# Substitutions in a minibinder against the PRC barrel domain of RimM

The target is the PRC barrel domain of ribosome maturation factor RimM from Shewanella putrefaciens.

Target sequence: EDEFYWRDLIGCEVVNTTGYNMGIVDQIVETGSNDVLLVKANAKDSFGKVERMIPFVPEQFIKTVDVQGKQILVDWDPDF

Starting minibinder sequence: SESRAELRARVKRWLRRQLAYLMRILEENPDMPGSRAARIYESMEQILAILDELEAQEEEERRRRQ

Folding the sequences together gives this model.
């Protein structure tokens, strides 16, 4: 049961590897293997996104998770 | 107040759109660096795997409810 991780990730800032703030984790969709982060985009998002969905794939898409600092570093194109 | 089934359907639609977008990038940029193309293929592979899992969940839930 992933309630502990689900709760710890909600509210984290999501920043990509180029430094762009992609938004805040709003929900997590459990898939049975890799979960999907629903990231609510900032109101003035430069790419016009309302939300982003980022597969929680360690090493490939998710580079670091800093629960105490409330930040997740992702390798994800902000225009996706 | 979105149901689990509705959320899953919305995620699947989004993932299918992302898959189509990545395929178009590959088609429109045949000369892109090989490392960029490889990342796109890796992303597509992960997206397809997640779609398969979500579809399996939906099929199992339909069977349990019928």
């Amino acid at each position: 049961e992933d309630e502990f991780y689900w709760r710890d990730l909600i509210g984290c800032e999501v920043v990509n590897t180029t430094g762009y703030n992609m938004g805040i984790v709003d929900q997590i969709v459990e898939t049975g293997s890799n979960d999907v982060l629903l990231v609510k985009a900032n109101a003035k998002d430069s790419f016009g996104k309302v939300e982003r969905m980022i597969p929680f794939v360690p090493e490939q898409f998710i580079k670091t998770v800093d629960v105490q600092g409330k930040q997740i570093l992702v390798d994800w194109d902000p225009d996706f | 107040s979105e149901s689990r089934a509705e959320l899953r359907a919305r995620v699947k639609r989004w993932l299918r759109r992302q898959l189509a977008y990545l395929m178009r990038i590959l088609e429109e940029n045949p000369d892109m660096p090989g490392s960029r193309a490889a990342r796109i293929y890796e992303s597509m592979e992960q997206i397809l795997a997640i779609l398969d899992e979500l579809e399996a969940q939906e099929e199992e839930e339909r069977r349990r409810r019928q």

All structures and binding effects described here are computed predictions, and none has been measured.

(1) The Glu42Arg/Gln57Tyr mutant is predicted to bind the target more weakly than the starting design. Both positions lie in the binder's second helix, where Glu42 only grazes target Gln60, while Gln57 rests against target Thr31 and hydrogen-bonds to the backbone of Glu30 and Thr31. The mutant cannot be placed reliably on the target, so its contacts offer no explanation, and neither substitution can be blamed alone. The starting design remains the current lead.

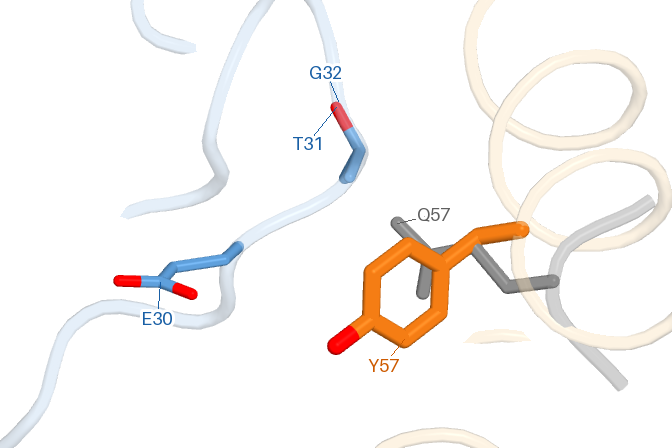
Gln57Tyr beside target Glu30, Thr31 and Gly32, with the old side chain in gray, the new one in orange and target residues in blue. Each close-up shows one of several predicted models, with close polar atoms joined by dashes; some don't hold up in repeat predictions, and the text doesn't count them.

(2) Predicted affinity following Arg39Lys/Gln57Ala turns out essentially unchanged. Arg39, in the second helix, forms a salt bridge with target Asp75, and lysine preserves its charge, whereas alanine cannot make the side-chain hydrogen bonds of binder Gln57. This suggests that those bonds contribute little, although the mutant's placement is too uncertain to confirm it. Neither substitution is kept.

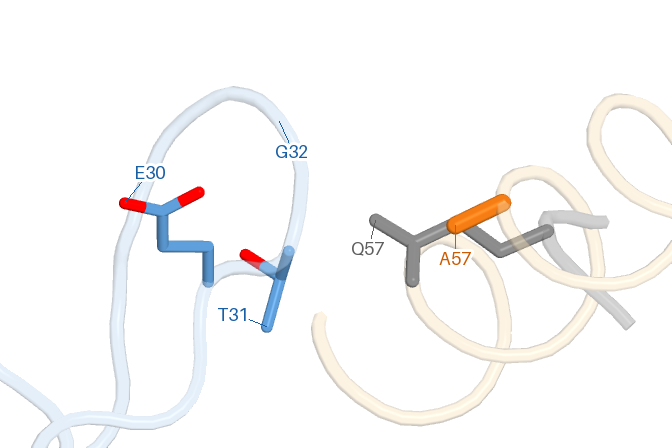
Gln57Ala with target Glu30, Thr31 and Gly32.

(3) With Val11Ala, the computed affinity stays about where it was. Val11, in the first helix, lies against Val29 and Met53 on the target's strands, and alanine still reaches both. Elsewhere, binder Glu2 and Leu7 gain contact with target Gln27, while binder Gln46 loses its hydrogen bond to target Gln60. Such adjustments may offset the smaller hydrophobic side chain. Valine is retained.

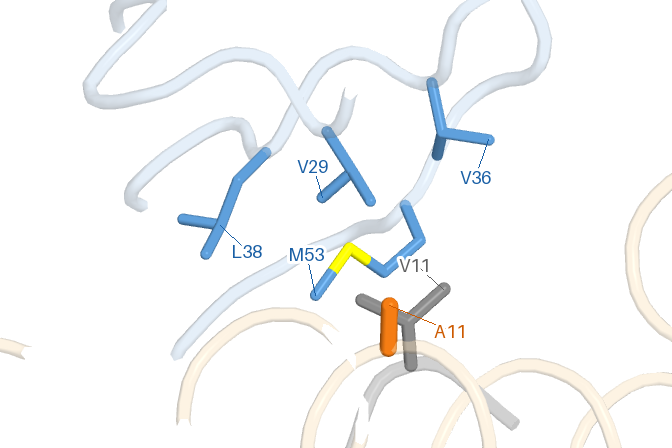
Val11Ala with target Val29, Val36, Leu38 and Met53.

(4) For Arg39Asn/Gln57Thr, binding is expected to rise. Position 39 trades its salt bridge with target Asp75 for backbone and side-chain hydrogen bonding with target Gln60. Thr57 gives up the bonds to the target backbone and only brushes Thr31. Binder Tyr21 also gains a hydrogen bond to target Asp77, and binder Glu53 settles against target Gly32 and Ser33. The new loop contacts may outweigh those lost, but the credit cannot be divided between the substitutions. This mutant becomes the current lead.

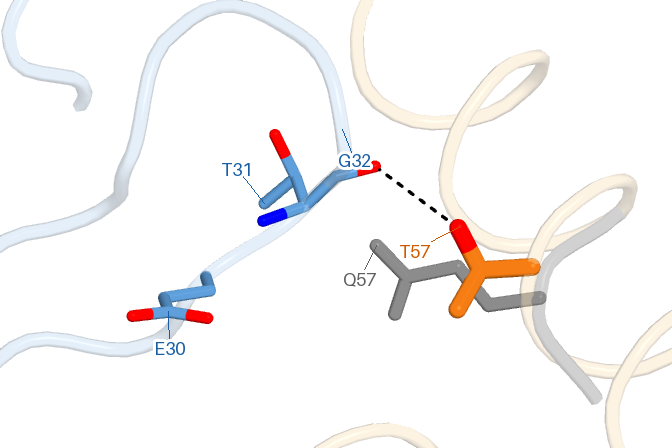
Gln57Thr with target Glu30, Thr31 and Gly32.

(5) The Glu53Arg mutant is predicted to bind the target better. In the second helix, Glu53 lies along the target loop formed by Thr31, Gly32 and Ser33. Arginine stays against Gly32 and Ser33 and adds a hydrogen bond to the Gly32 backbone. Unlike glutamate, it can donate to a backbone carbonyl, and its positive charge plausibly suits this acidic target. The substitution is carried forward.

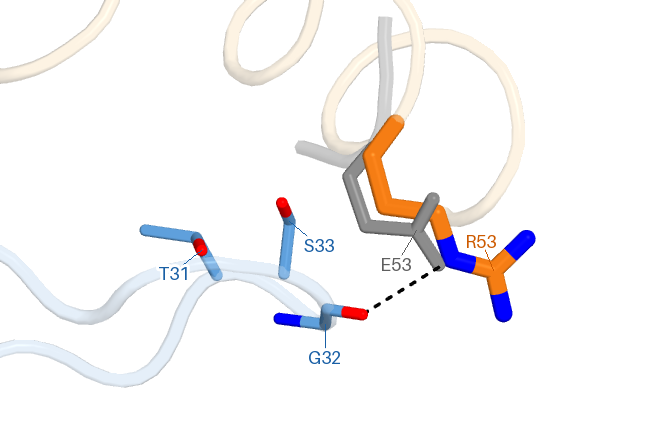
Glu53Arg with target Thr31, Gly32 and Ser33.

(6) Gln18Ala seems to help binding in the predictions. Gln18, in the first helix, touches target Trp76 and Phe80, whereas alanine touches only Phe80. A polar amide may be poorly accommodated beside these aromatic rings, while a methyl group offers a compact nonpolar surface that could let the helix sit more comfortably. Ala18 joins the current lead.

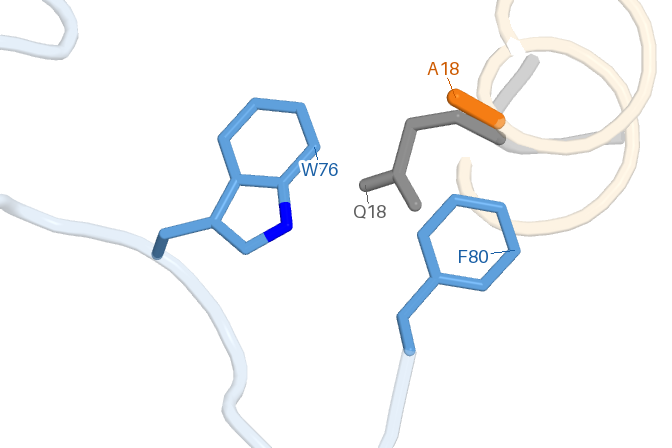
Gln18Ala with target Trp76 and Phe80.

(7) All told, the Glu42Ser mutant is modelled to bind about as strongly as the current lead. Glu42 leans on target Gln60, and serine hydrogen-bonds to it instead. Binder Asn39, however, loses its own bonding to Gln60, so one polar partner may simply replace another. Further contact changes along the first helix bring no evident net benefit, and glutamate stays.

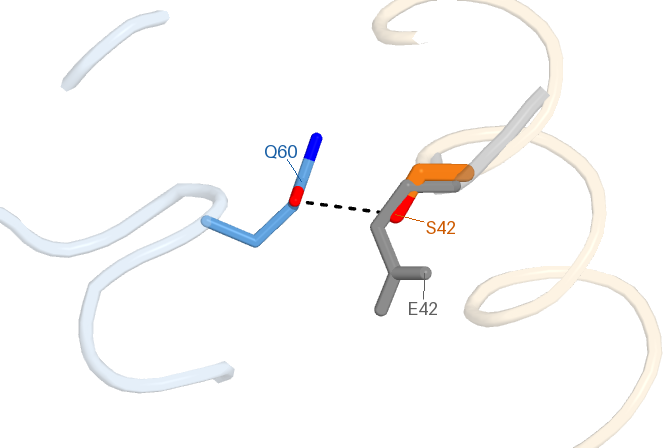
Glu42Ser with target Gln60.

(8) Computed affinity following Tyr21Arg turns out lower. Tyr21, in the first helix, hydrogen-bonds to target Asp77 and lies against Phe80. Arginine still touches Phe80 but turns to target Asp79, forming a salt bridge and a hydrogen bond to its backbone, while binder Trp14 loses contact with target Trp76. The new charge pair apparently cannot replace an aromatic ring bearing a well-placed hydroxyl. Tyrosine is retained.

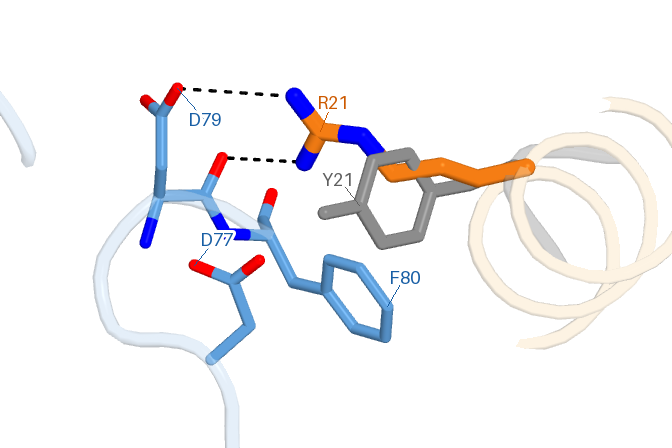
Tyr21Arg with target Asp77, Asp79 and Phe80.

(9) With Ala18Leu/Arg53Leu, the predicted affinity for the target falls. Leu18 reaches target Trp76 as well as Phe80, and Leu53 covers target Gly32 and Ser33 as arginine does. Binder Trp14, Ile47 and Ile50, however, lose contact with target Trp76, Phe61 and Pro55, respectively. Bulk at position 18 may displace neighbouring side chains, or the charge at 53 may be missed; this mutant cannot distinguish the two. Both substitutions are discarded.

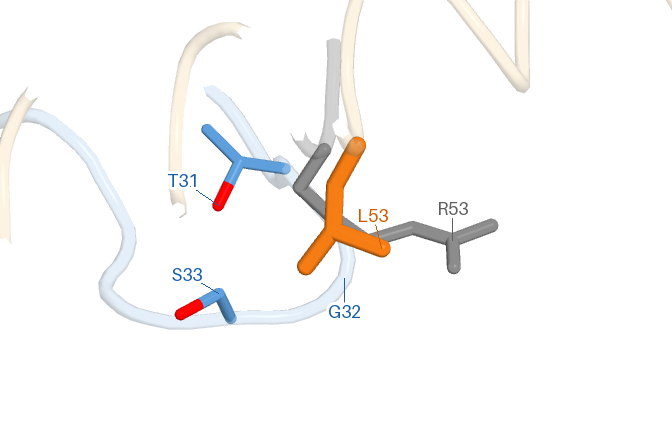
Arg53Leu with target Thr31, Gly32 and Ser33.

(10) For Ser43Met, the model expects binding to rise. Ser43, in the second helix, hydrogen-bonds to target Gln60 and touches Phe61, while the longer methionine spans Gln60, Phe61 and Asp75. Binder Ala18 and Tyr21 now meet target Trp76, and binder Trp14 meets target Pro55, which binder Ile50 leaves. Broader nonpolar packing appears to outweigh the loss of hydrogen bonding to Gln60 from both Ser43 and Asn39. This mutant becomes the current lead.

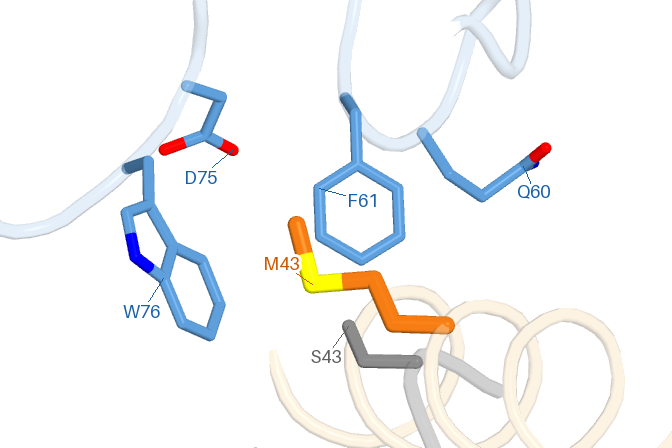
Ser43Met with target Gln60, Phe61, Asp75 and Trp76.

(11) The Arg4Gln mutant is expected to bind about as well as the current lead. Arg4, near the start of the first helix, has no persistent partner on the target, and glutamine only skims target Glu30. Binder Arg8 gains a hydrogen bond to the Glu30 backbone without evident benefit. Position 4 appears peripheral, and the substitution is not adopted.

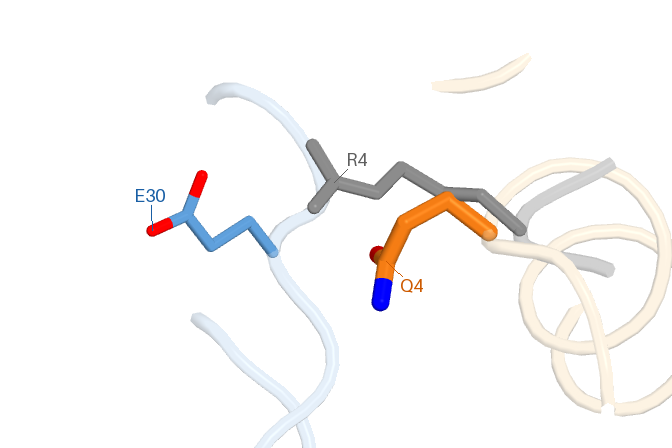
Arg4Gln with target Glu30.

(12) Val11Ala, now made in the current lead, seems to hurt predicted binding severely. Here Val11 contacts target Val29, Val36 and Met53, and alanine keeps only Met53. Binder Trp14 also shifts toward target Glu51, leaving Pro55, Trp76 and Phe80. The same substitution is tolerated in the starting design, where alanine still reaches Val29, so the value of this valine seems to depend on the surrounding interface. Val11 stays.

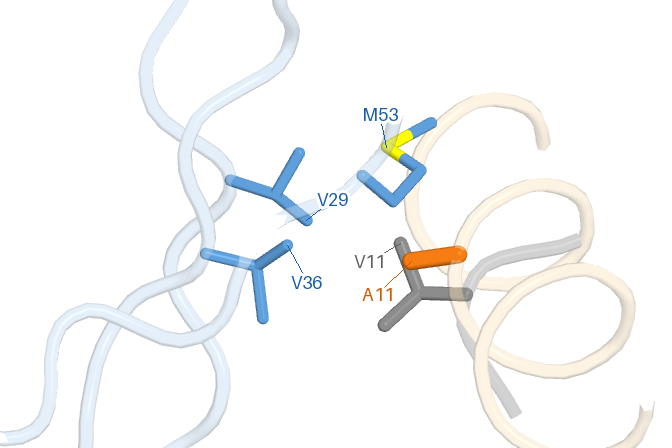
Val11Ala with target Val29, Val36 and Met53.

(13) All told, the Leu7Tyr/Arg8Asn mutant is predicted to bind far more weakly. In the first helix, Leu7 sits against target Val29, whereas Arg8 makes no lasting target contact. No dependable arrangement of the complex emerges for the mutant. Tyrosine may fit poorly in the space leucine occupies, but an effect of asparagine, a weak helix former, cannot be excluded. The current lead is unchanged.

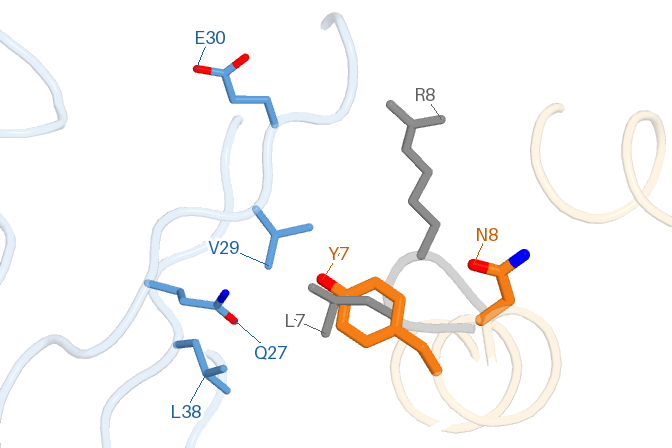
Leu7Tyr/Arg8Asn with target Gln27, Val29, Glu30 and Leu38.

(14) Modelled affinity following Glu42Ser, this time alongside Met43, turns out lower. Serine again replaces packing against target Gln60 with a hydrogen bond, and binder Asn39 also bonds to Gln60, but binder Trp14 loses target Pro55. That lost nonpolar contact, which arrives with Met43, may explain why a previously neutral substitution now carries a cost. Glutamate is retained.

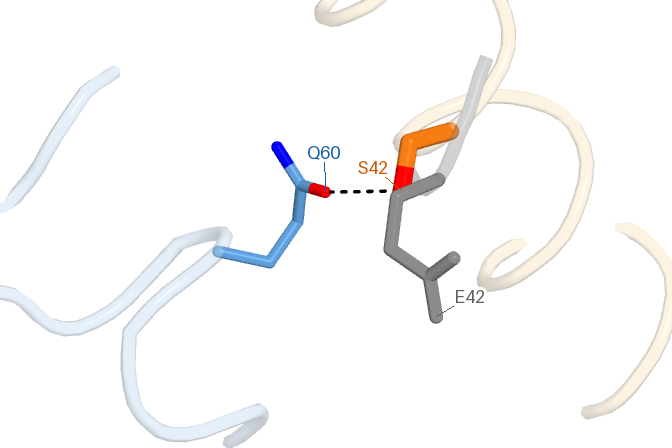
Glu42Ser with target Gln60.

(15) With Arg36Asn, the computed affinity falls sharply. Neither residue at this second-helix position makes sustained contact with the target, so direct contacts do not explain the result. Elsewhere, binder Val11, Arg17 and Ala18 lose target Val36, Phe80 and Trp76, respectively, although new polar contacts form. Arginine may support the helix or provide long-range attraction to the acidic target, but both ideas are conjecture. Arg36 stays.

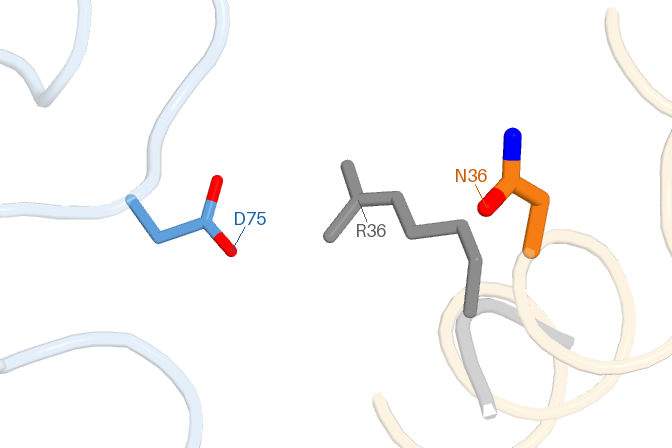
Arg36Asn with target Asp75.

(16) For Leu7Ala, binding is expected to fall steeply. The substitution removes most of the side chain that meets target Val29, and the mutant has no reliably modelled position on the target. Because binder Arg8 is untouched, the result shows that position 7 matters in its own right, probably as a hydrophobic anchor for this end of the first helix. Leucine is kept.

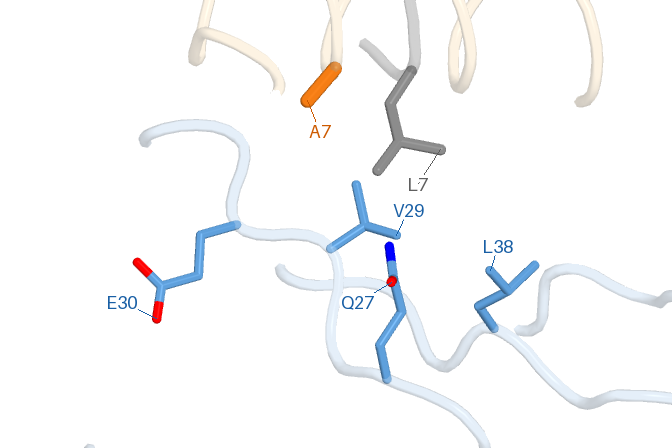
Leu7Ala with target Gln27, Val29, Glu30 and Leu38.

(17) The Arg17Trp mutant is predicted to bind the target much worse. Arg17, in the first helix, lies against target Phe80, as does the tryptophan that replaces it. Phe80 gains binder Leu22 and Met43 as neighbours but loses Trp14, while binder Ala18 and Tyr21 part from target Trp76. The bulky, rigid ring seems to disturb the existing aromatic cluster, and the substitution is dropped.

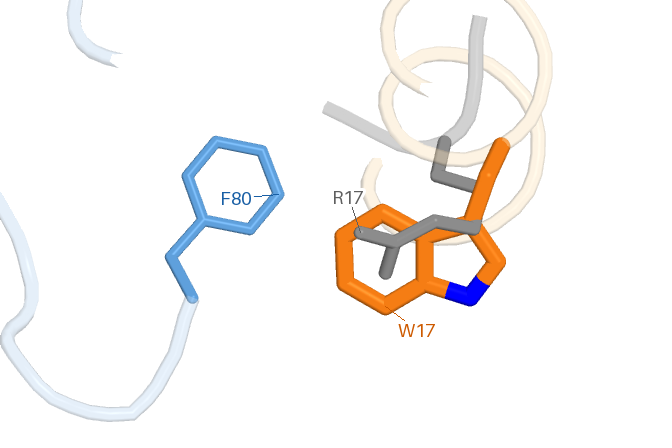
Arg17Trp with target Phe80.

(18) Leu7Ser seems to hurt computed binding greatly. Serine still touches target Val29, but a small polar side chain presumably covers this nonpolar surface far less effectively than leucine. Farther along the helix, binder Trp14, Arg17 and Tyr21 lose target Pro55, Phe80 and Trp76, respectively, and new contacts, such as binder Leu15 with Pro55, apparently do not compensate. The current lead stands.

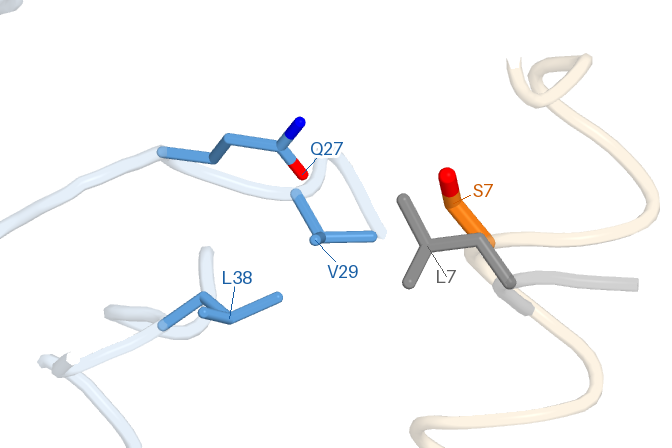
Leu7Ser with target Gln27, Val29 and Leu38.

The best design overall is mutant 10, which carries Gln18Ala/Arg39Asn/Ser43Met/Glu53Arg/Gln57Thr. It is predicted to bind far better than the starting design, and its interface is modelled with confidence.

Final sequence: SESRAELRARVKRWLRRALAYLMRILEENPDMPGSRAANIYEMMEQILAILDRLEATEEEERRRRQ

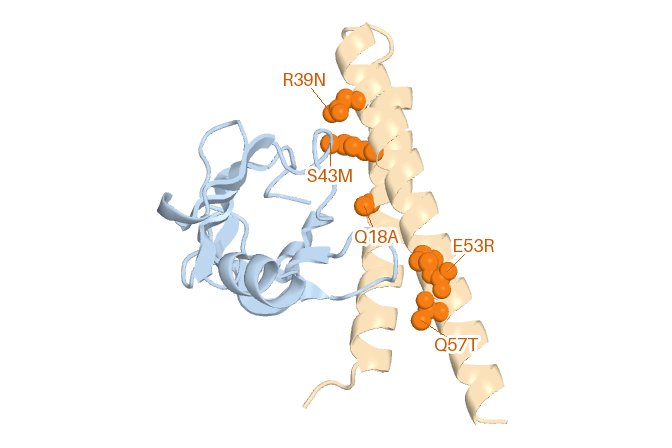
The whole final complex, with the target in pale blue, the binder in pale orange and the side chains that differ from the starting design as orange spheres.

The predictions favor a binder whose first helix lays hydrophobic side chains across the target's strands and onto its aromatic loop residues. Leu7 covers target Val29, Val11 covers Val29, Val36 and Met53, and Trp14 links target Met53 and Pro55 to Trp76 and Phe80. Beside them, binder Arg10 pairs with target Glu51, although neither Arg10 nor Trp14 is tested by substitution. Around target Trp76 and Phe80, the preferred residues are a flexible arginine at 17, a small alanine at 18 and a tyrosine at 21 that can also hydrogen-bond to target Asp77.

On the second helix, the predictions favor a long nonpolar side chain at 43 against target Gln60, Phe61 and Asp75, arginine at 53 beside target Gly32 and Ser33, and glutamate at 42 against Gln60. Binder Asn39 and Thr57 are supported only as a pair, while the unvaried Gln46, Ile47, Ile50 and Leu54 complete the contact surface.

The predictions argue against shrinking Leu7 or, in the final interface, Val11, and against tryptophan at 17 or arginine at 21. They also favor keeping Arg36, despite its lack of a steady partner. Added hydrogen bonds and salt bridges are a poor guide on their own, since several mutants gain them while losing packing against target Pro55, Trp76 or Phe80 and are predicted to bind more weakly.